Side-chain swaps in a minibinder against a Nocardia RelE/ParE family toxin

The target was a type II toxin-antitoxin system RelE/ParE family toxin from Nocardia, or possibly one domain of it.

Target sequence: MRDTTAAKLVQFVGRPLDELRDFPAEAKDEAGHHIYLAQLGDTPPGSKAMPDIGRGVREIRIAENDGWFRVLYIAELKGRVWVLHCFQKKSNQIPKTAKDMGIKRYKLAVDEAKEL

Starting binder sequence: DEEEIMEKIQKAFDELAKKYNFSDNEREVMQQYLYILLEIGMLDVLEELLDKEDYSKLEKLFEEYKKANQ

In silico complex, binder last:
């Protein structure tokens, strides 16, 4: 059950906007819209919880043009959505480098949120 | 050209935000989505929001917001 009453601003931690810019056009469009849905307090369709990365972290999942694209984000922290990392998956498991980046930026997001 | 597209979108956005009685905070959230589209180079999607000057695709974003906050 959703109990949020207001849409949330989004913050990008580090360089996920640059990473998103590198997605193919159709994946960029879908990722942008899913982030908008997350701002509205919705759970983007097909997303998956990622508790190993951090509390409240989810993974937007996009399959386009024979590729699997992912966006890691915090669904709610201090009334905001925090986008952590955008990457392409090349196997069924999240790459160690993408998981490590997510964890690093999760910690940065928590620190930045203390200043709000 | 991006400036021209964003100027037209901003005008339509302001009229729709008034129609839907959006607060300043609500406007800021939706403007963020439009900025993200611009920042990631989705000019074609932005142009579709201007389609046929009836702005039905842009208005859909406002309807999605209202549904989420019901």
């Amino acid at each position: 059950m959703r109990d949020t009453t207001a849409a949330k601003l989004v913050q990008f931690v580090g360089r996920p906007l640059d990473e998103l810019r590198d997605f193919p056009a159709e994946a960029k469009d879908e990722a942008g819209h899913h982030i908008y849905l997350a701002q509205l307090g919705d759970t983007p369709p097909g997303s998956k919880a990622m508790p190993d990365i951090g509390r409240g972290v989810r993974e937007i999942r996009i399959a386009e043009n024979d590729g699997w694209f992912r966006v890691l984000y915090i669904a709610e922290l201090k009334g905001r959505v925090w986008v952590l990392h955008c990457f392409q998956k090349k196997s069924n498991q999240i790459p160690k480098t993408a998981k490590d980046m997510g964890i690093k930026r999760y910690k940065l997001a928590v620190d930045e949120a203390k200043e709000l | 050209d991006e400036e021209e597209i964003m100027e037209k979108i901003q005008k339509a956005f302001d009229e729709l935000a008034k129609k839907y009685n959006f607060s300043d905070n609500e406007r800021e959230v939706m403007q963020q989505y439009l900025y993200i589209l611009l920042e990631i180079g989705m000019l074609d999607v932005l142009e579709e929001l201007l389609d046929k000057e009836d702005y039905s695709k842009l208005e859909k974003l406002f309807e999605e917001y209202k549904k989420a906050n019901q």

All structures and outcomes described here were predicted by computation, and none was measured in an experiment.

The first step, Val29Trp in the binder's second helix, came out far behind the starting design in the prediction. Val29 had rested against the target's Ala7, Lys8 and Gln39, whereas the variant could not be placed reliably on the target. The large indole ring probably did not fit a space that suited valine. The starting design remained the parent, the best design so far and the basis for the next swap.

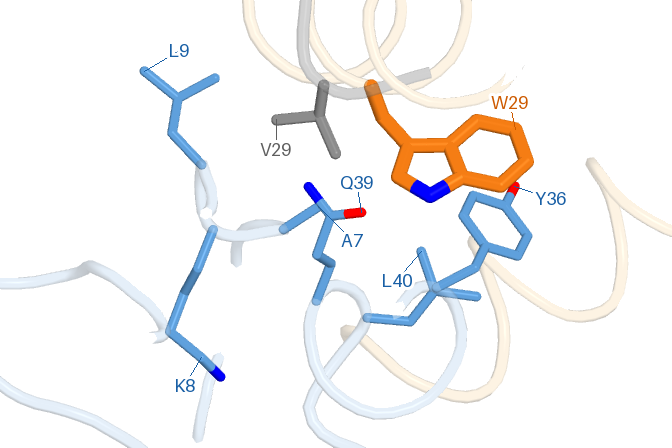
Val29Trp overlaid on the parent's pose near target Ala7, Lys8 and Gln39, with the old side chain in gray, the new one in orange and target residues in blue. Throughout, dashed lines are the polar contacts of just the one model drawn; some don't hold up in repeat predictions, and the text doesn't count them.

Step 2 combined Ile40Val, Met42Gln and Ala68Gln, and also fell far behind. In the parent, Ile40 had touched the target's Leu17, Leu20 and Lys28, the loop residue Met42 had lain against target Ala25, Lys28 and Asp29, and Ala68 had met target Leu40. The variant had no dependable binding mode. Each swap reduced hydrophobic character, but their effects could not be separated.

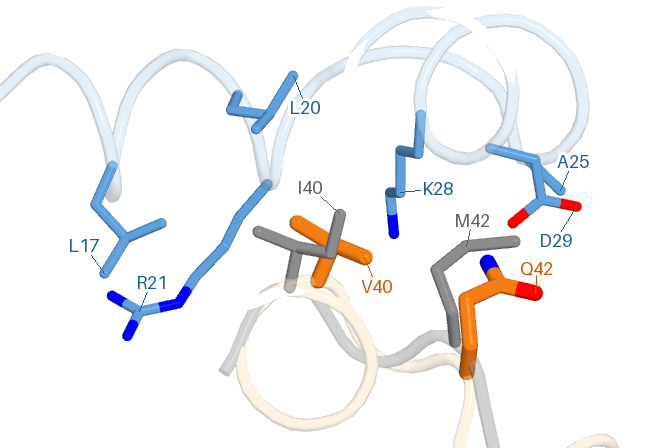
Ile40Val and Met42Gln beside target Leu17, Leu20, Lys28 and Asp29.

Glu2Lys, in step 3, came out far ahead in the prediction and became the parent. Neither side chain at this position in the first helix made steady contact with the target, so the contacts did not explain the gain. The charge reversal may have acted through the binder's own helix or its overall charge.

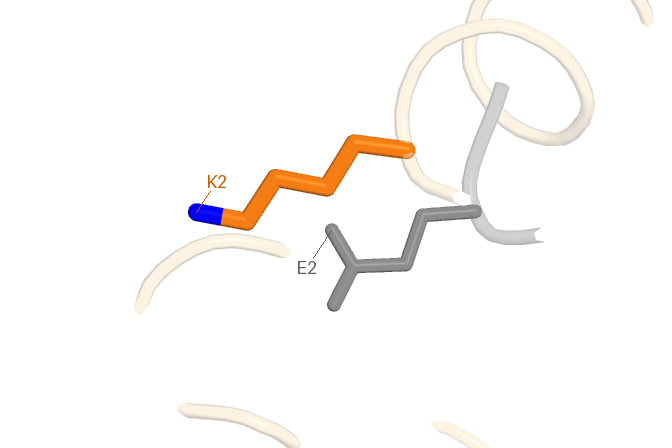
Glu2Lys with the old binder overlaid on the new pose and no target residue near enough to be drawn.

Step 4 made Ile40Val alone, which put the design far behind the new parent. Valine kept the packing against the target's Leu20, Arg21 and Lys28, along with the hydrogen bond from its own backbone to Lys28, but no longer reached target Leu17. Isoleucine's extra carbon apparently helped to fill this largely hydrophobic patch, and it was retained.

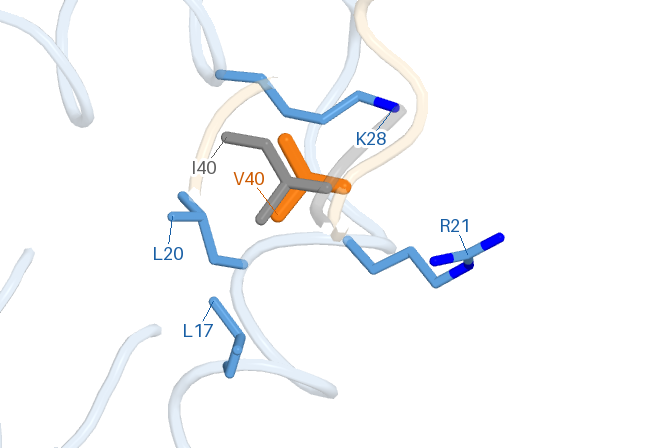
Ile40Val among target Leu17, Leu20, Arg21 and Lys28.

Met42Ser, Val45Leu and Asn69Lys together moved step 5 far ahead, and all three were carried forward. Met42 had packed against the target's Lys28 and Asp29, whereas serine formed a hydrogen bond to Asp29, a natural partner for a hydroxyl. Leu45 packed against the same aspartate, which valine had only grazed. In the fourth helix, Lys69 hydrogen-bonded to the backbone of target Thr5, a residue that asparagine had scarcely reached. The binder's Ile36 also gained contact with target Val10. Any of these changes could have contributed.

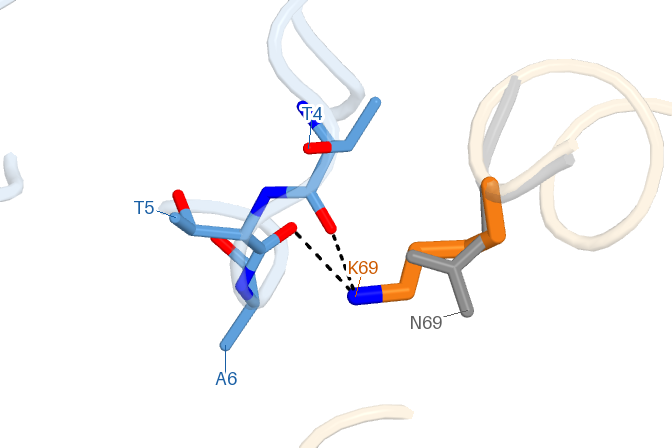
Asn69Lys near target Thr4, Thr5 and Ala6.

In step 6, Tyr65Leu came out about level with the parent and was not adopted. Leucine preserved the contact with target Leu40 but lost the one with target Ala7. The binder's Tyr33 also lost its packing on target His33, and Lys69 its bond to target Thr5. A hydrophobic side chain against Leu40 thus seemed sufficient at position 65, even without a ring.

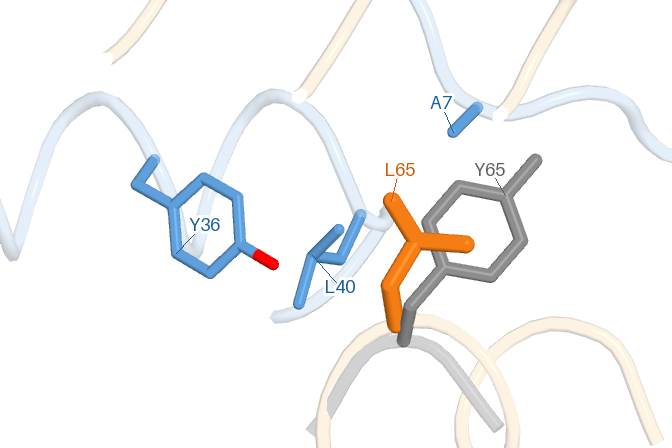
Tyr65Leu beside target Ala7, Tyr36 and Leu40.

Step 7 introduced Tyr33Arg, Leu61Tyr and Ala68Ile, and the prediction placed it far behind. Tyr33 had lain across the target's Gly32, His33 and Tyr36, while Leu61 had packed on that same Tyr36 and hydrogen-bonded to it through its own backbone. Ala68 had faced target Leu40. No reliable complex emerged. Replacing a flat ring with a flexible, charged chain may have been costly, as may the added bulk at the other two positions.

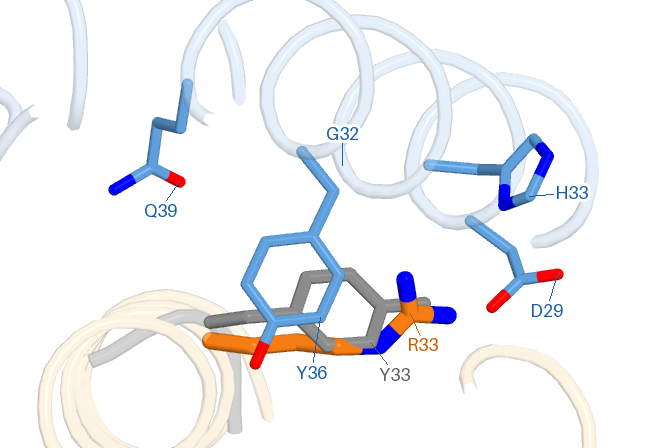
Tyr33Arg near target Gly32, His33 and Tyr36.

The swaps of step 8, Gln32Asp, Ile36Lys and Ala68Leu, likewise left the design far behind. Gln32 had packed against the target's Leu9 and Val10 and hydrogen-bonded to the Val10 backbone and to target Gln39. Ile36 had covered target Val10 and Phe12, and Ala68 had touched target Leu40. The variant's position on the target was uncertain. Two new charges beside a hydrophobic stretch were a plausible cause, although the larger residue at 68 could not be excluded.

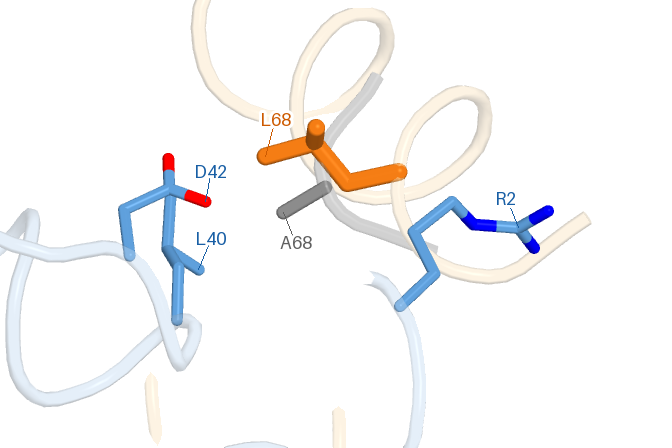
Ala68Leu near target Arg2, Leu40 and Asp42.

Glu39Arg, the only swap in step 9, came out far behind in the prediction. Glutamate had formed a salt bridge with the target's Arg21. Arginine kept the packing on target Leu17 and the hydrogen bond from its backbone to Arg21, but brought two positive charges close together. The binder's Asn25 also lost its bond to the backbone of target Ala7. Charge repulsion was the likeliest explanation, and the parent was kept.

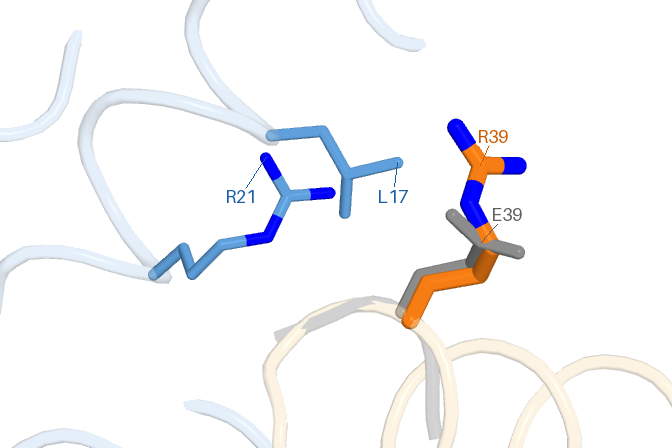
Glu39Arg beside target Leu17 and Arg21.

Step 10 joined Gln32Asn, Leu37Lys, Leu61Phe and Ala68Val, and finished far behind with no credible placement on the target. The swaps shortened the amide that had bonded to target Val10 and Gln39, added a charge where leucine had brushed target Gly32, and enlarged the residues facing target Tyr36 and Leu40. Which of these mattered most was unresolved.

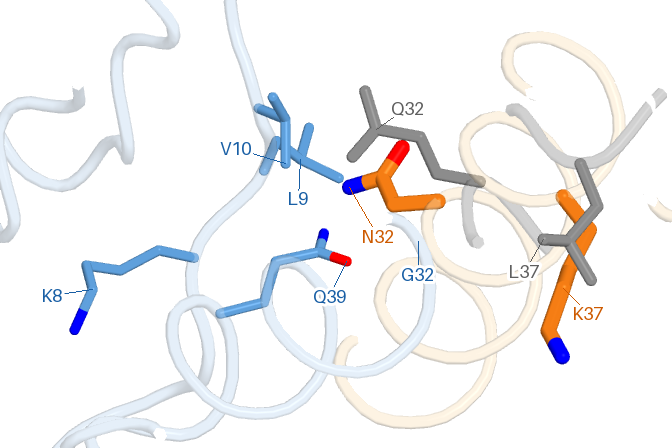
Gln32Asn and Leu37Lys overlaid on the parent's pose near target Leu9, Val10, Gly32 and Gln39.

With Met6Lys, Met30Ile, Glu39Asp and Leu49Phe, step 11 came out ahead and supplied the next parent. Positions 6 and 49 had no lasting contact with the target before or after, and Ile30 packed on target Tyr36 as methionine had. Asp39 kept the contact with target Leu17 and the bond from its backbone to target Arg21, but the shorter acid lost the salt bridge. The contacts did not account for the gain. They did suggest that the bridge was dispensable, and that the trouble with Arg39 had lain more in its positive charge.

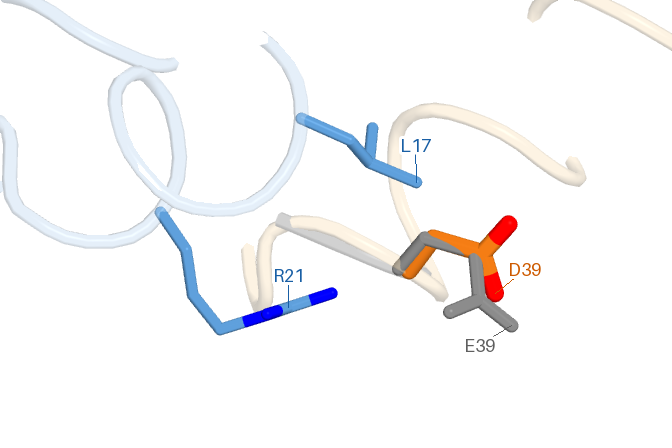
Glu39Asp beside target Leu17 and Arg21.

Tyr33Phe fell behind the parent in step 12. The ring still packed on the target's Gly32, His33 and Tyr36, while the binder's Lys69 lost a hydrogen bond that it made in this parent to the backbone of target Leu40. Tyrosine was therefore preferred, though its hydroxyl had shown no hydrogen bond to the target that would explain why.

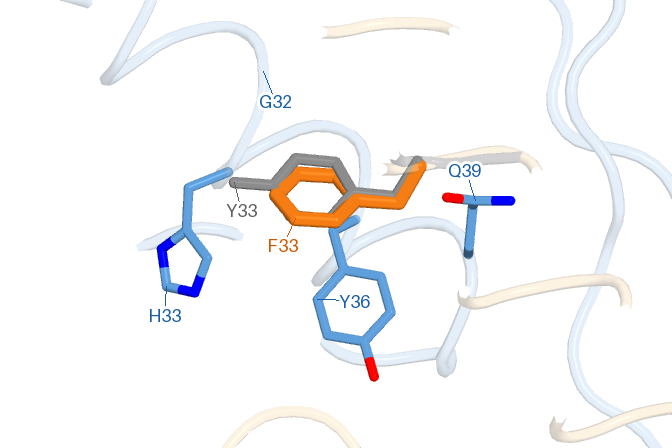
Tyr33Phe against target Gly32, His33 and Tyr36.

Step 13 made Ile30Val, Gln32Met, Tyr33Val and Ile36Val, all in the second helix, and came out far behind. The parent's residues had spanned the target's Leu9, Val10, Phe12, Gly32, His33 and Tyr36, but the variant found no well-defined position. Three side chains shrank, and methionine could not reproduce the hydrogen bonds of Gln32. Valine also favors helices relatively poorly, which may have added to the loss.

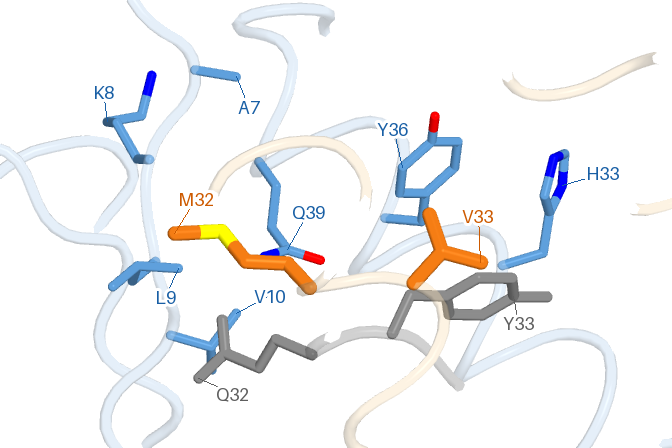
Gln32Met and Tyr33Val overlaid on the parent's pose near target Leu9, Val10, His33, Tyr36 and Gln39.

For Tyr33Thr, Ile36Met, Asp39Glu and Lys69Tyr in step 14, the prediction was again far behind the parent, and the arrangement of the complex was uncertain. The swaps removed the ring facing target Gly32, His33 and Tyr36, put a more flexible chain by target Val10 and Phe12, and replaced the lysine bonded to the backbone at target Thr5 and Leu40. Glutamate had been accommodated at 39 in earlier parents, making it the least likely cause.

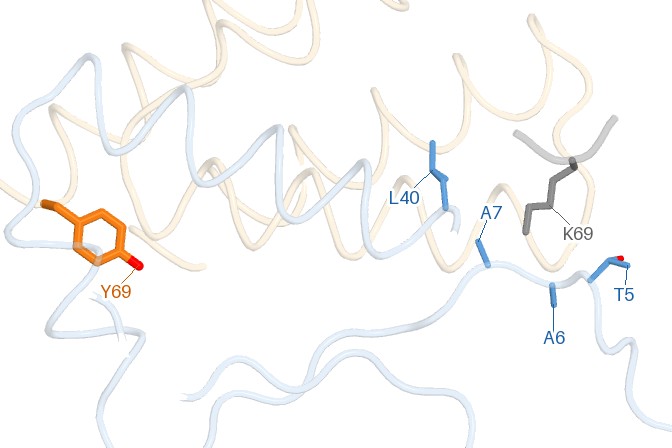
Lys69Tyr overlaid on the parent's pose near target Thr5, Ala6, Ala7 and Leu40.

Step 15 comprised Leu45Ala, Phe62Leu, Glu64Ser and Lys69Val, and landed far behind. Ala45 only skimmed target Asp29, against which leucine had packed. Glu64 had hydrogen-bonded to target His33 and packed on target Tyr36, whereas serine only bonded to Tyr36. Val69 lost lysine's hydrogen bonds to the target backbone and hardly reached Thr5. Position 62 stayed out of steady contact, and the binder's Val29 lost its packing on target Tyr36. The shorter side chains probably thinned the interface collectively.

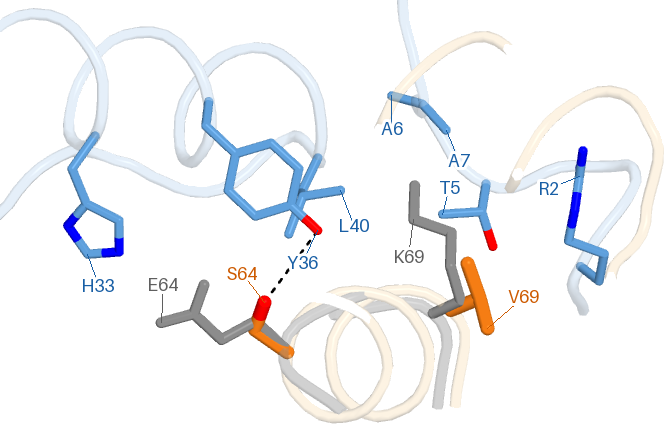
Lys69Val and Glu64Ser near target Thr5, His33, Tyr36 and Leu40.

Phe13Ile, Gln32Asn, Tyr65Met and Lys69Arg set step 16 far behind in the prediction. Asn32 retained the hydrogen bonds to the target's Val10 backbone and Gln39 but stopped packing on Val10. Met65 held target Leu40 and lost target Ala7, much as leucine had done at no clear cost. Arg69 gave up the bonds to target Thr5 and Leu40 and merely brushed target Arg2, so positive charge alone did not preserve lysine's contacts. Val29 again parted from target Tyr36. Position 13 had no steady target contact, though losing its ring could have affected the binder's core. No single swap could be blamed.

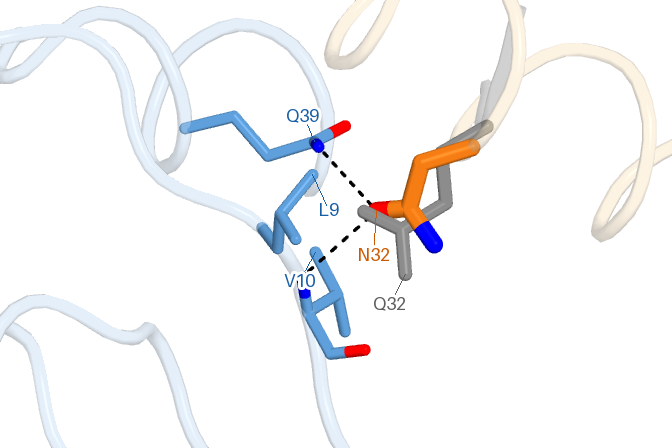
Gln32Asn beside target Leu9, Val10 and Gln39.

Step 17, with Glu28Asn, Tyr33Phe and Gly41Glu, came out far behind and gave no trustworthy complex. Glu28 had packed on target Leu9, Tyr33 on target Gly32, His33 and Tyr36, and the loop residue Gly41 had lightly touched target Lys28. Tyr33Phe alone had cost less, which implicated at least one of the other swaps. The loop may have needed glycine's backbone freedom.

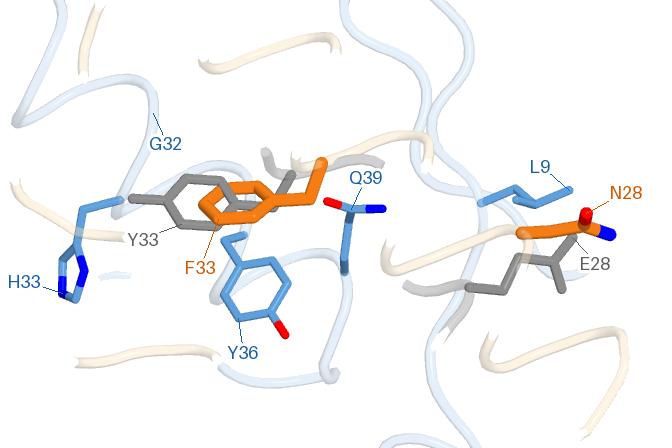
Tyr33Phe and Glu28Asn near target Leu9, Gly32, His33 and Tyr36.

In step 18, Ser42Tyr dropped the design far behind. Tyrosine packed against target Asp29 in place of serine's hydrogen bond. The binder's Asp39 gained a salt bridge to target Arg21, but Asn25 lost its bond to the target's Ala7 backbone, Val29 its contact with target Tyr36, and Ile36 its contact with target Val10. These scattered losses suggested that the rigid ring had shifted the binder on the target.

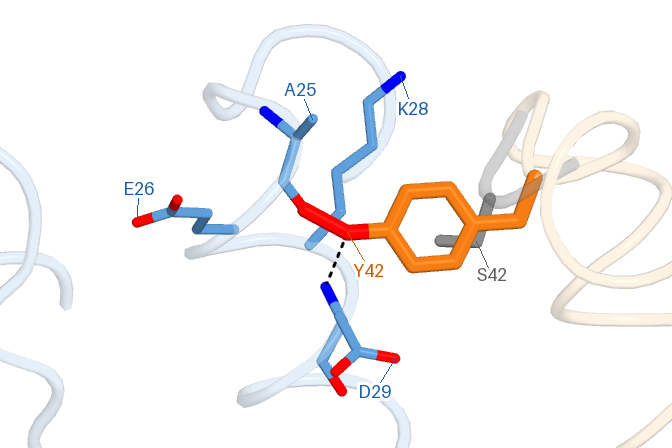
Ser42Tyr near target Ala25, Lys28 and Asp29.

Step 19 made Asn25Glu, Ile40Lys, Leu61Thr and Ala68Ile, and the variant came out far behind, without a dependable placement. Asn25 had packed on the target's Ala6 and Ala7 and bonded to the Ala7 backbone. Lys40 put a positive charge where isoleucine had met target Leu20 and Lys28, a likely mismatch. The residue facing target Tyr36 became smaller and more polar, and the one facing target Leu40 grew. These effects were not isolated.

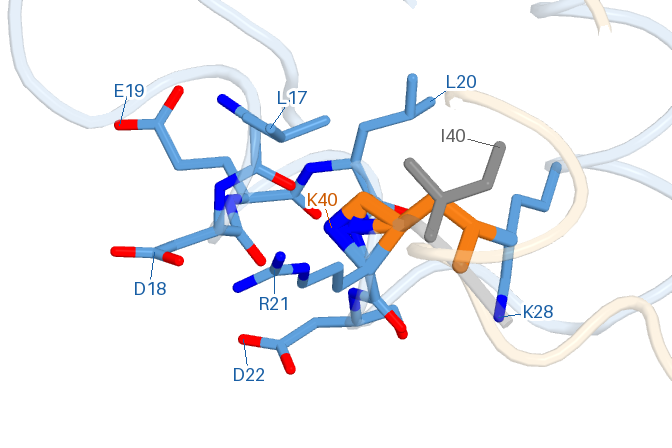
Ile40Lys near target Leu17, Leu20, Arg21 and Lys28.

The best design overall was the one from step 11, which was far ahead of the start in the prediction and had a confidently modelled interface. It carried Glu2Lys, Met6Lys, Met30Ile, Glu39Asp, Met42Ser, Val45Leu, Leu49Phe and Asn69Lys.

Final binder sequence: DKEEIKEKIQKAFDELAKKYNFSDNEREVIQQYLYILLDIGSLDLLEEFLDKEDYSKLEKLFEEYKKAKQ

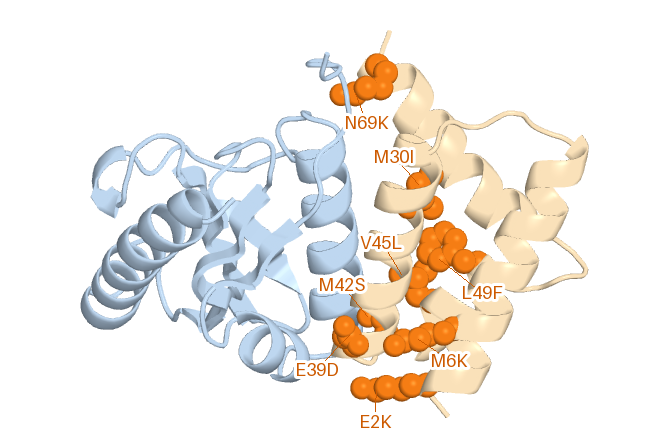
The final complex, with the target in pale blue, the binder in pale orange and the side chains that differ from the start as orange spheres.

The predictions favored a binder whose second helix carried most of the interface. Single swaps supported compact Val29 by target Ala7 and Gln39, Tyr33 across target Gly32, His33 and Tyr36, an acid over arginine at 39 beside target Arg21, and Ile40 against target Leu20 and Lys28. In the following loop, they supported small, hydrogen-bonding Ser42 at target Asp29. Position 65 accepted either tyrosine or leucine against target Leu40. Lys2 was also favored, although it lay outside the interface.

Evidence from combined swaps was less direct. It pointed to amides at 25 and 32 for bonding to the target backbone, hydrophobic Ile36 over target Val10 and Phe12, aliphatic residues at 30 and 61 against target Tyr36, and Leu45 by target Asp29. It also pointed to Glu64 for target His33, small Ala68 against target Leu40, and Lys69 for the backbone at target Thr5 and Leu40. The predictions disfavored large rings at 29 and 42, positive charge at 39, a shorter side chain at 40 and removal of the hydroxyl at 33. Every variant that enlarged Ala68 or put a charge at 36 or 40 also came out far behind, though always in company with other swaps.